The target is a VRR-NUC domain-containing protein from Alphaproteobacteria.

Target sequence: MLKLRPELAASTAARKARSKGSPEDRLHRAVASYLSLALHDDECLWWHCPNGEYRSPKTAAKLKAFGVRPGVPDICLILPGGTAGFIELKAEKGVLSPTQKAFSLRSNSIGAKWAVCRSLEEVAITLNNWGVPLHATLFNNQICKRLA

Starting minibinder sequence: DENELEVLIRNGSEKAYLTLDVSSISEEQLRDFLVDIADYEGFDDDEEVDRNIEAIIAQFERRR

In silico complex, binder last:
């Protein structure tokens, strides 16, 4: 039996509720948690489009009939001013699929914002560049980040 | 800013530093976020991470 510290029980439970994931899964989870804190719905609305999960053939056929589109980015947003935004999340060495590339070209030509991000920091930088007010600031051990 | 919380999660010599606007978030949202950040950073000293997170939560609760 692992040691259980009562004063740590809430964090232990929250951590144990999470399954092991790939680096990309961990990035997805961190991004979703970050956006939940950093974005206020009246300034920027966002949601996850779950296009990457395994689906039984029956479920896949149903979703196709309802208009699911391959290549839709992981994170979809309504930016300040009403412009659509899209963020594709990739692990450090992940590549864009042909449908993801096609989506980026089409969305950009319509005037939406599109980016691929490979880290939580890149998501924050991208949103800042798009004019999104961010209510959480991230730092790590980079040359220009220090504790005050 | 009185609504900003500065937090540091440590795992040995590794660290993640954050500044958060906590004016409209719950304890559960903050805990979930800190757990997700530690997981994303690859922090693997579970007891140290959990201890850091609960200390931050306690600090957050004292401000309310």
């Amino acid at each position: 039996m692992l040691k259980l510290r009562p004063e740590l029980a809430a964090s232990t439970a929250a951590r144990k509720a999470r399954s092991k994931g790939s680096p990309e899964d961990r990035l997805h989870r961190a991004v979703a948690s970050y956006l939940s804190l950093a974005l206020h719905d009246d300034e920027c609305l966002w949601w996850h489009c779950p296009n990457g999960e395994y689906r039984s053939p029956k479920t896949a056929a149903k979703l196709k009939a309802f208009g699911v589109r391959p290549g839709v980015p992981d994170i979809c947003l309504i930016l300040p001013g009403g412009t659509a935004g899209f963020i594709e999340l990739k692990a450090e060495k992940g590549v864009l699929s042909p449908t993801q590339k096609a989506f980026s070209l089409r969305s950009n030509s319509i005037g939406a914002k599109w980016a691929v991000c490979r880290s939580l920091e890149e998501v924050a930088i991208t949103l800042n560049n798009w004019g999104v007010p961010l209510h959480a600031t991230l730092f790590n051990n980079q040359i220009c980040k220090r504790l005050a | 800013d009185e609504n900003e919380l500065e937090v540091l999660i440590r795992n040995g010599s590794e660290k993640a530093y954050l500044t958060l606007d906590v004016s409209s978030i719950s304890e559960e949202q903050l805990r979930d976020f800190l757990v997700d950040i530690a997981d994303y950073e690859g922090f693997d000293d579970d007891e140290e991470v959990d201890r850091n997170i609960e200390a931050i939560i306690a600090q957050f609760e004292r401000r309310r």

All structures and effects on binding described here were computed, and none was tested by experiment.

The first design carried Leu18Val in the binder's second strand, where leucine packed against the target's Leu138. With this substitution, the binder was predicted to bind about as strongly, and the starting sequence remained the working design. Valine kept the contact, so a smaller hydrophobic side chain apparently sufficed.

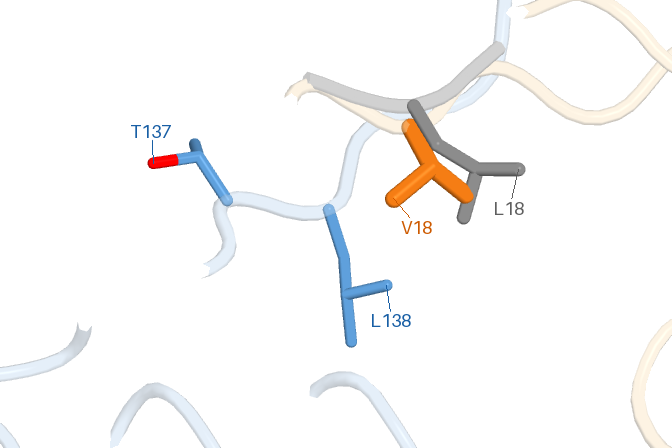
Leu18Val beside target Thr137 and Leu138, with the old side chain gray, the new one orange and target residues blue. In every panel, a dashed line is a polar contact in that particular model; some don't hold up in repeat predictions, and the text doesn't count them.

Asp46Ser replaced an aspartate in the binder's second helix that formed a salt bridge with target Arg15. The variant was expected to show weaker binding and was set aside. Serine made no lasting contact, the binder shifted, and its Asp32 lost a salt bridge to target Arg18. The negative charge probably helped anchor it against this basic helix.

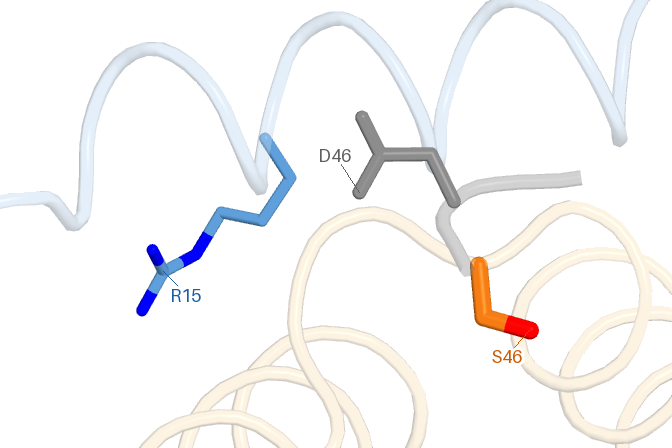
Asp46Ser beside target Arg15.

Next came Glu14Ala and Ala16Val, at second-strand positions with no persistent target contact. Modeled binding rose, and this became the working design. Ala14 still had no steady partner, while Val16 grazed target Leu138, Phe139 and Asn140. The binder moved, gaining hydrogen bonds from its Ser24 to target His40 and from its Gln29 to target Ser36. Valine's preference for strands may have helped, but neither substitution was tested alone.

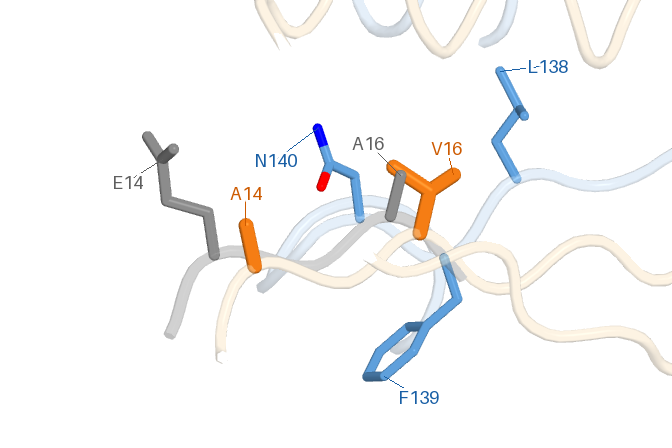
Ala16Val and Glu14Ala with target Leu138, Phe139 and Asn140.

Ile25Asp and Phe33Tyr changed a loop residue resting on target Leu37 and a first-helix residue nestled among target Ser33, Tyr34, Leu37, Leu120 and Leu138. So altered, the binder was predicted to bind less strongly, and the pair was dropped. Asp25 only brushed the target, Tyr33 lost target Tyr34, Leu120 and Leu138, and the shifted binder gave up its backbone pairing with target Thr137. Either added polar group could have suited this hydrophobic patch poorly.

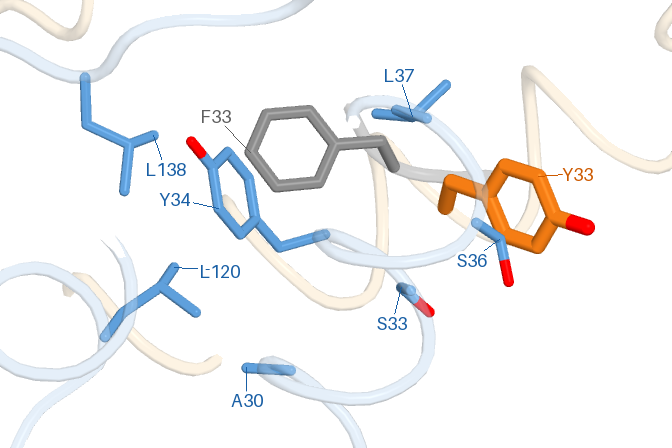
Phe33Tyr among target Ala30, Ser33, Tyr34, Ser36, Leu37, Leu120 and Leu138.

Ser24Ala removed a hydroxyl from the binder's loop, where serine hydrogen-bonded to and lay against target His40. Binding was expected to be on par with the working design, which was kept. Alanine retained the packing without the hydrogen bond, suggesting that the bond added little.

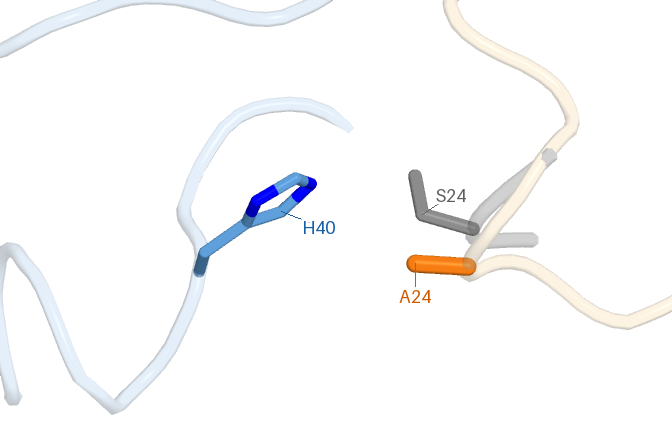
Ser24Ala beside target His40.

The following design tried Gln29Leu in the first helix, where glutamine hydrogen-bonded to target Ser36. Computed binding strengthened, and the substitution was carried forward. Leucine lay against target Ser36 and Leu37, while the binder's Ser24 now bonded to target His40 through the backbone and also reached target His135. Covering the nonpolar surface of Leu37 was probably worth more than glutamine's hydrogen bonds.

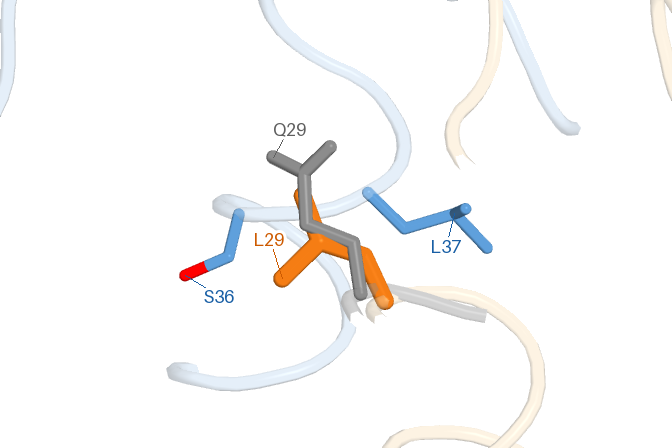
Gln29Leu with target Ser36 and Leu37.

Leu30Tyr and Asp39Trp put large aromatics into the first helix, replacing residues that touched target Leu37 and Ser19, respectively. With both, the binder was predicted to bind far less strongly, and they were discarded. No reliable placement on the target emerged, so the new contacts could not be read. Crowding at either site, or lost charge near the target's arginines, could have been responsible.

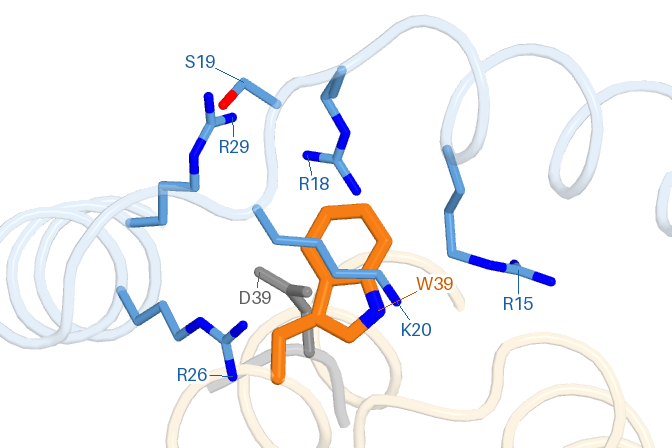
Asp39Trp with target Arg15, Arg18, Ser19, Lys20, Arg26 and Arg29.

Ala14Asn revisited a strand position that by then just reached target Asn141. The variant was expected to match the working design in binding and was not adopted. Asparagine found no regular partner, consistent with a position at the margin of the interface.

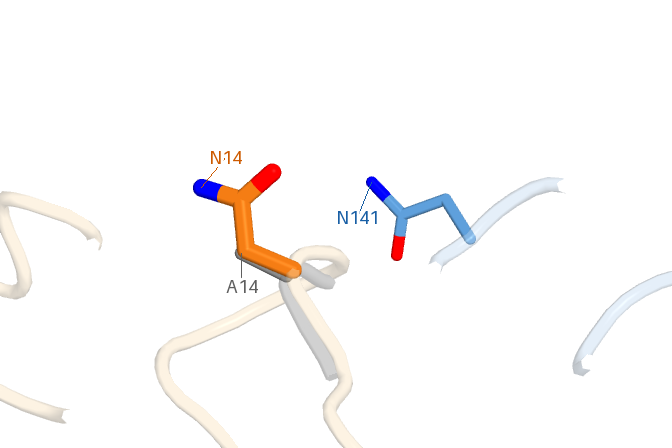
Ala14Asn near target Asn141.

Tyr17Phe was tried where the binder's strand paired with the backbone of target Phe139. Modeled binding held steady, and tyrosine stayed. Phenylalanine preserved the pairing, which uses main-chain atoms and evidently did not need the hydroxyl.

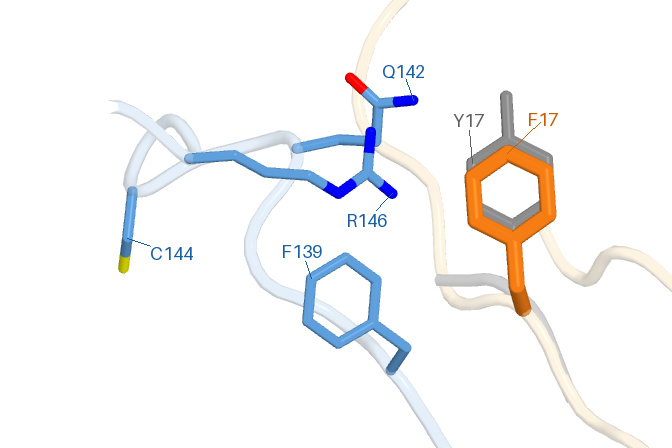
Tyr17Phe with target Phe139, Gln142, Cys144 and Arg146.

Leu18His and Glu54Gly replaced the leucine against target Leu138 and a second-helix glutamate then salt-bridged to target Arg5. Together they were predicted to make the binder bind much less strongly, and neither was kept. His18 still touched Leu138 and bonded to the backbone of target Thr137, but Gly54 lost the salt bridge and the binder's Tyr17 came unpaired from target Phe139. Histidine may have disturbed the strand, or glycine may have loosened the helix.

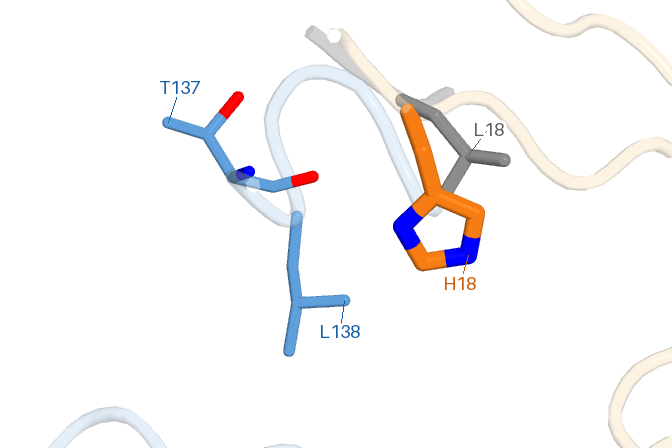
Leu18His with target Thr137 and Leu138.

Val7Ala shortened a side chain in the binder's first strand that had no regular contact with the target. The variant was expected to show far weaker binding, so valine stayed. Alanine made no contact either, yet the binder's Ser24 lost its hold on target His40 and His135. The contacts did not explain so large an effect; valine may have supported the binder's own fold.

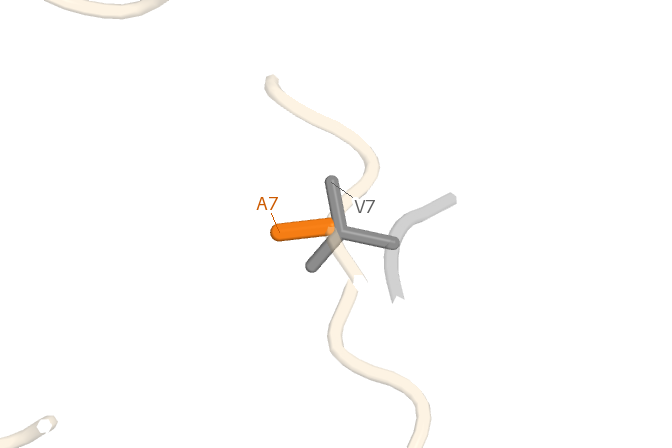
Val7Ala, with no target residue close enough to draw.

Lys15Glu, Ser26Arg and Ile37Leu came together. The strand lysine had skimmed target Asn140 and Asn141, the loop serine had grazed target Leu37, and the helical isoleucine had packed against target Leu120. Computed binding rose, and all three entered the working design. Glu15 paired with the backbone of target Asn141, Arg26 and the binder's Leu37 made only light contact, and the binder's Asp39 gained a salt bridge to target Arg29. The longer strand pairing was a plausible cause, though no substitution could be credited individually.

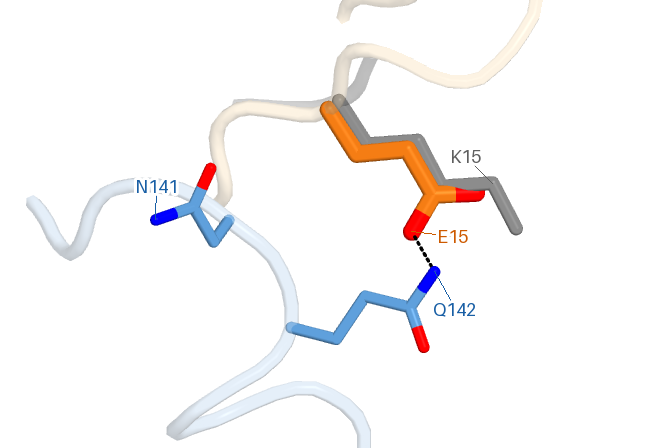
Lys15Glu with target Asn141 and Gln142.

Glu41Ala removed a first-helix carboxylate that only just touched target Asn140. With this change, the binder was predicted to bind much less strongly, and glutamate was retained. Alanine had no stable contact, and the binder moved, losing backbone pairing with target Thr137 and His135. The faint original contact offered little explanation.

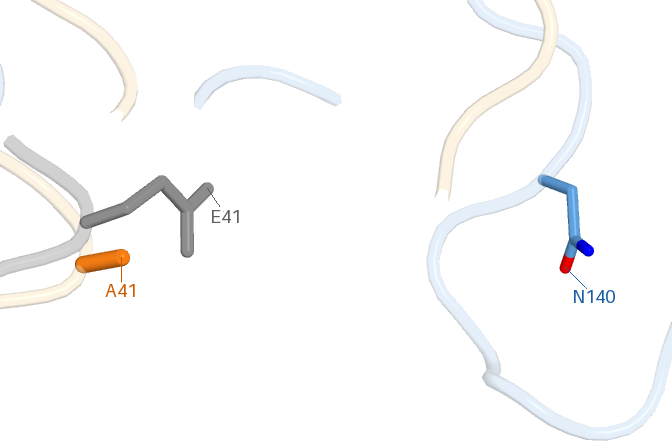
Glu41Ala near target Asn140.

Glu41Ala then returned with Tyr17Phe and Ser24Ala, at positions that had contacted target Asn140, Phe139, and His40 and His135, respectively. This variant was expected to bind on par with the working design and did not replace it. Phe17 kept its pairing, Ala24 kept the backbone bond to His40 and the packing on His135, and Ala41 again had no partner. Glu41 was therefore not indispensable, and why its removal cost so much alone remained unclear.

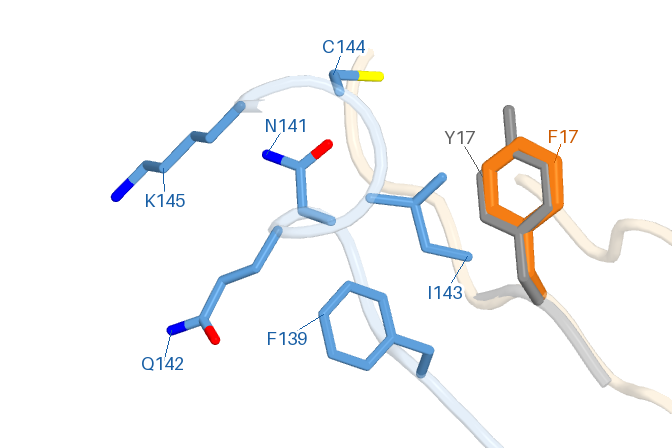
Tyr17Phe with target Phe139, Asn141, Gln142, Ile143, Cys144 and Lys145.

Tyr17Phe was also tried alone in the updated working design, where tyrosine still paired with target Phe139. Modeled binding again held steady, and nothing was carried forward. Phenylalanine kept the pairing and added contact with target Ile143, while the binder's Asp46 lost target Thr12 and Lys16. The two aromatics seemed interchangeable.

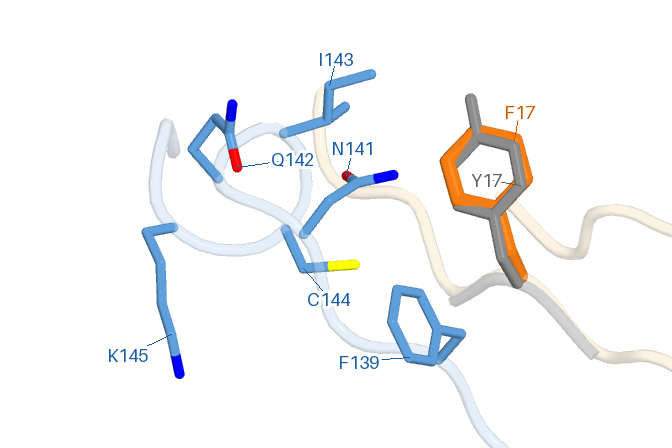
Tyr17Phe alone, with target Phe139 and Asn141 through Lys145.

Leu29Glu and Leu30Tyr replaced neighboring first-helix leucines that both rested on target Leu37. So changed, the binder was predicted to bind far less strongly, and the leucines stayed. Both new side chains merely brushed Leu37, and the binder's Ser24 let go of target His40 and His135. A charge and a bulky polar ring probably covered this patch poorly, though their shares could not be separated.

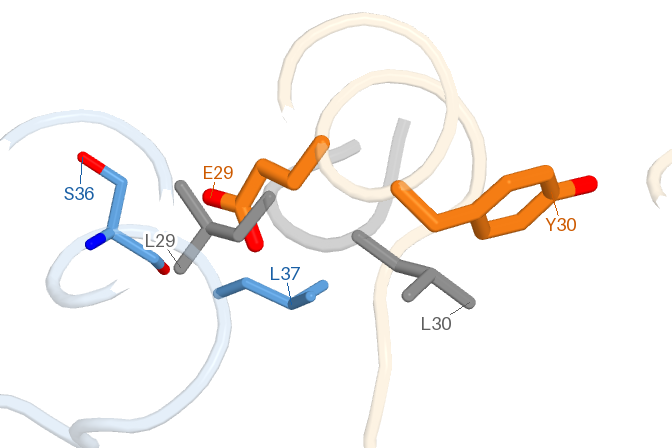
Leu29Glu and Leu30Tyr with target Ser36 and Leu37.

Ser24Ala and Leu30Glu altered the serine that met target His40 and His135 and a leucine lying on target Leu37. The variant was expected to show much weaker binding and was dropped. It could not be placed on the target with confidence. Since Ser24Ala had been tolerated before, the likelier cause was the charge introduced at a hydrophobic contact.

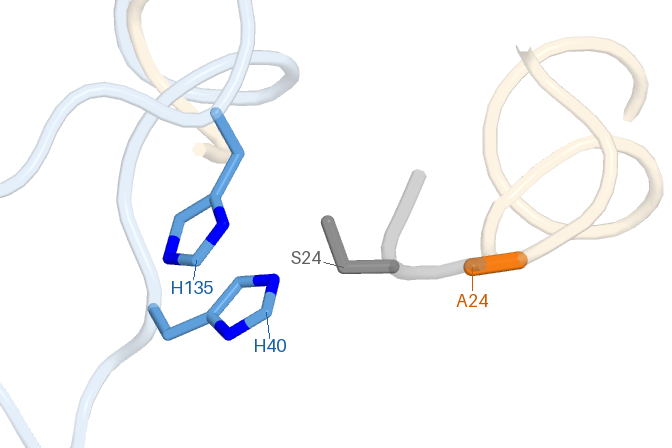
Ser24Ala near target His40 and His135, with the variant laid onto the earlier design's pose.

Tyr17Lys and Leu18Glu were tried at the strand positions that paired with target Phe139 and packed against target Leu138. Computed binding fell sharply, and the working design stood. The binder shifted and both interactions disappeared, leaving Lys17 grazing target Asn140 and Glu18 hydrogen-bonded to it. These charged side chains probably could not supply the nonpolar packing that helped hold the strand in register.

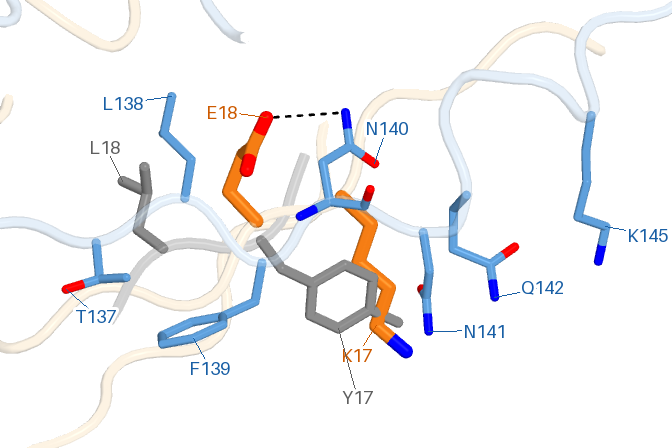
Leu18Glu and Tyr17Lys with target Thr137 through Gln142 and Lys145.

The best design overall carried Glu14Ala, Lys15Glu, Ala16Val, Ser26Arg, Gln29Leu and Ile37Leu. It was predicted to bind far more strongly than the starting binder, with a confidently modeled interface.

Final sequence: DENELEVLIRNGSAEVYLTLDVSSIREELLRDFLVDLADYEGFDDDEEVDRNIEAIIAQFERRR

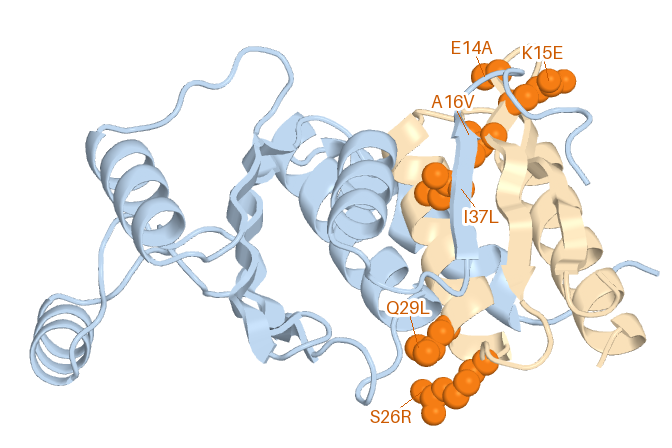
The final complex, with the target pale blue, the binder pale orange and side chains that differ from the start as orange spheres.

For this target, the predictions favored a binder strand whose positions 15, 17, 19 and 21 paired with the backbone of target Asn141, Phe139, Thr137 and His135. Tyrosine or phenylalanine suited binder position 17, and leucine or valine suited position 18, against target Leu138. They also favored hydrophobic cover for target Leu37 from the binder's Ile25, Leu29, Leu30 and Phe33, with serine or alanine at position 24. The binder's Tyr40, never varied, packed against target Leu27, Ala30 and Leu120.

Toward the target's basic helices, the models favored acidic side chains. Binder Asp46, facing target Arg15 and Lys16, had the most direct support, while Asp36, Asp39 and Asp50 formed salt bridges with target Arg18, Arg29 and Arg15, respectively. The changes to avoid, judging mostly from combined substitutions, were charged or more polar groups at the hydrophobic contacts and bulky replacements at binder positions 30 and 39. Trimming the binder's Val7, or in one setting its Glu41, was also predicted to be costly, although neither had much contact with the target.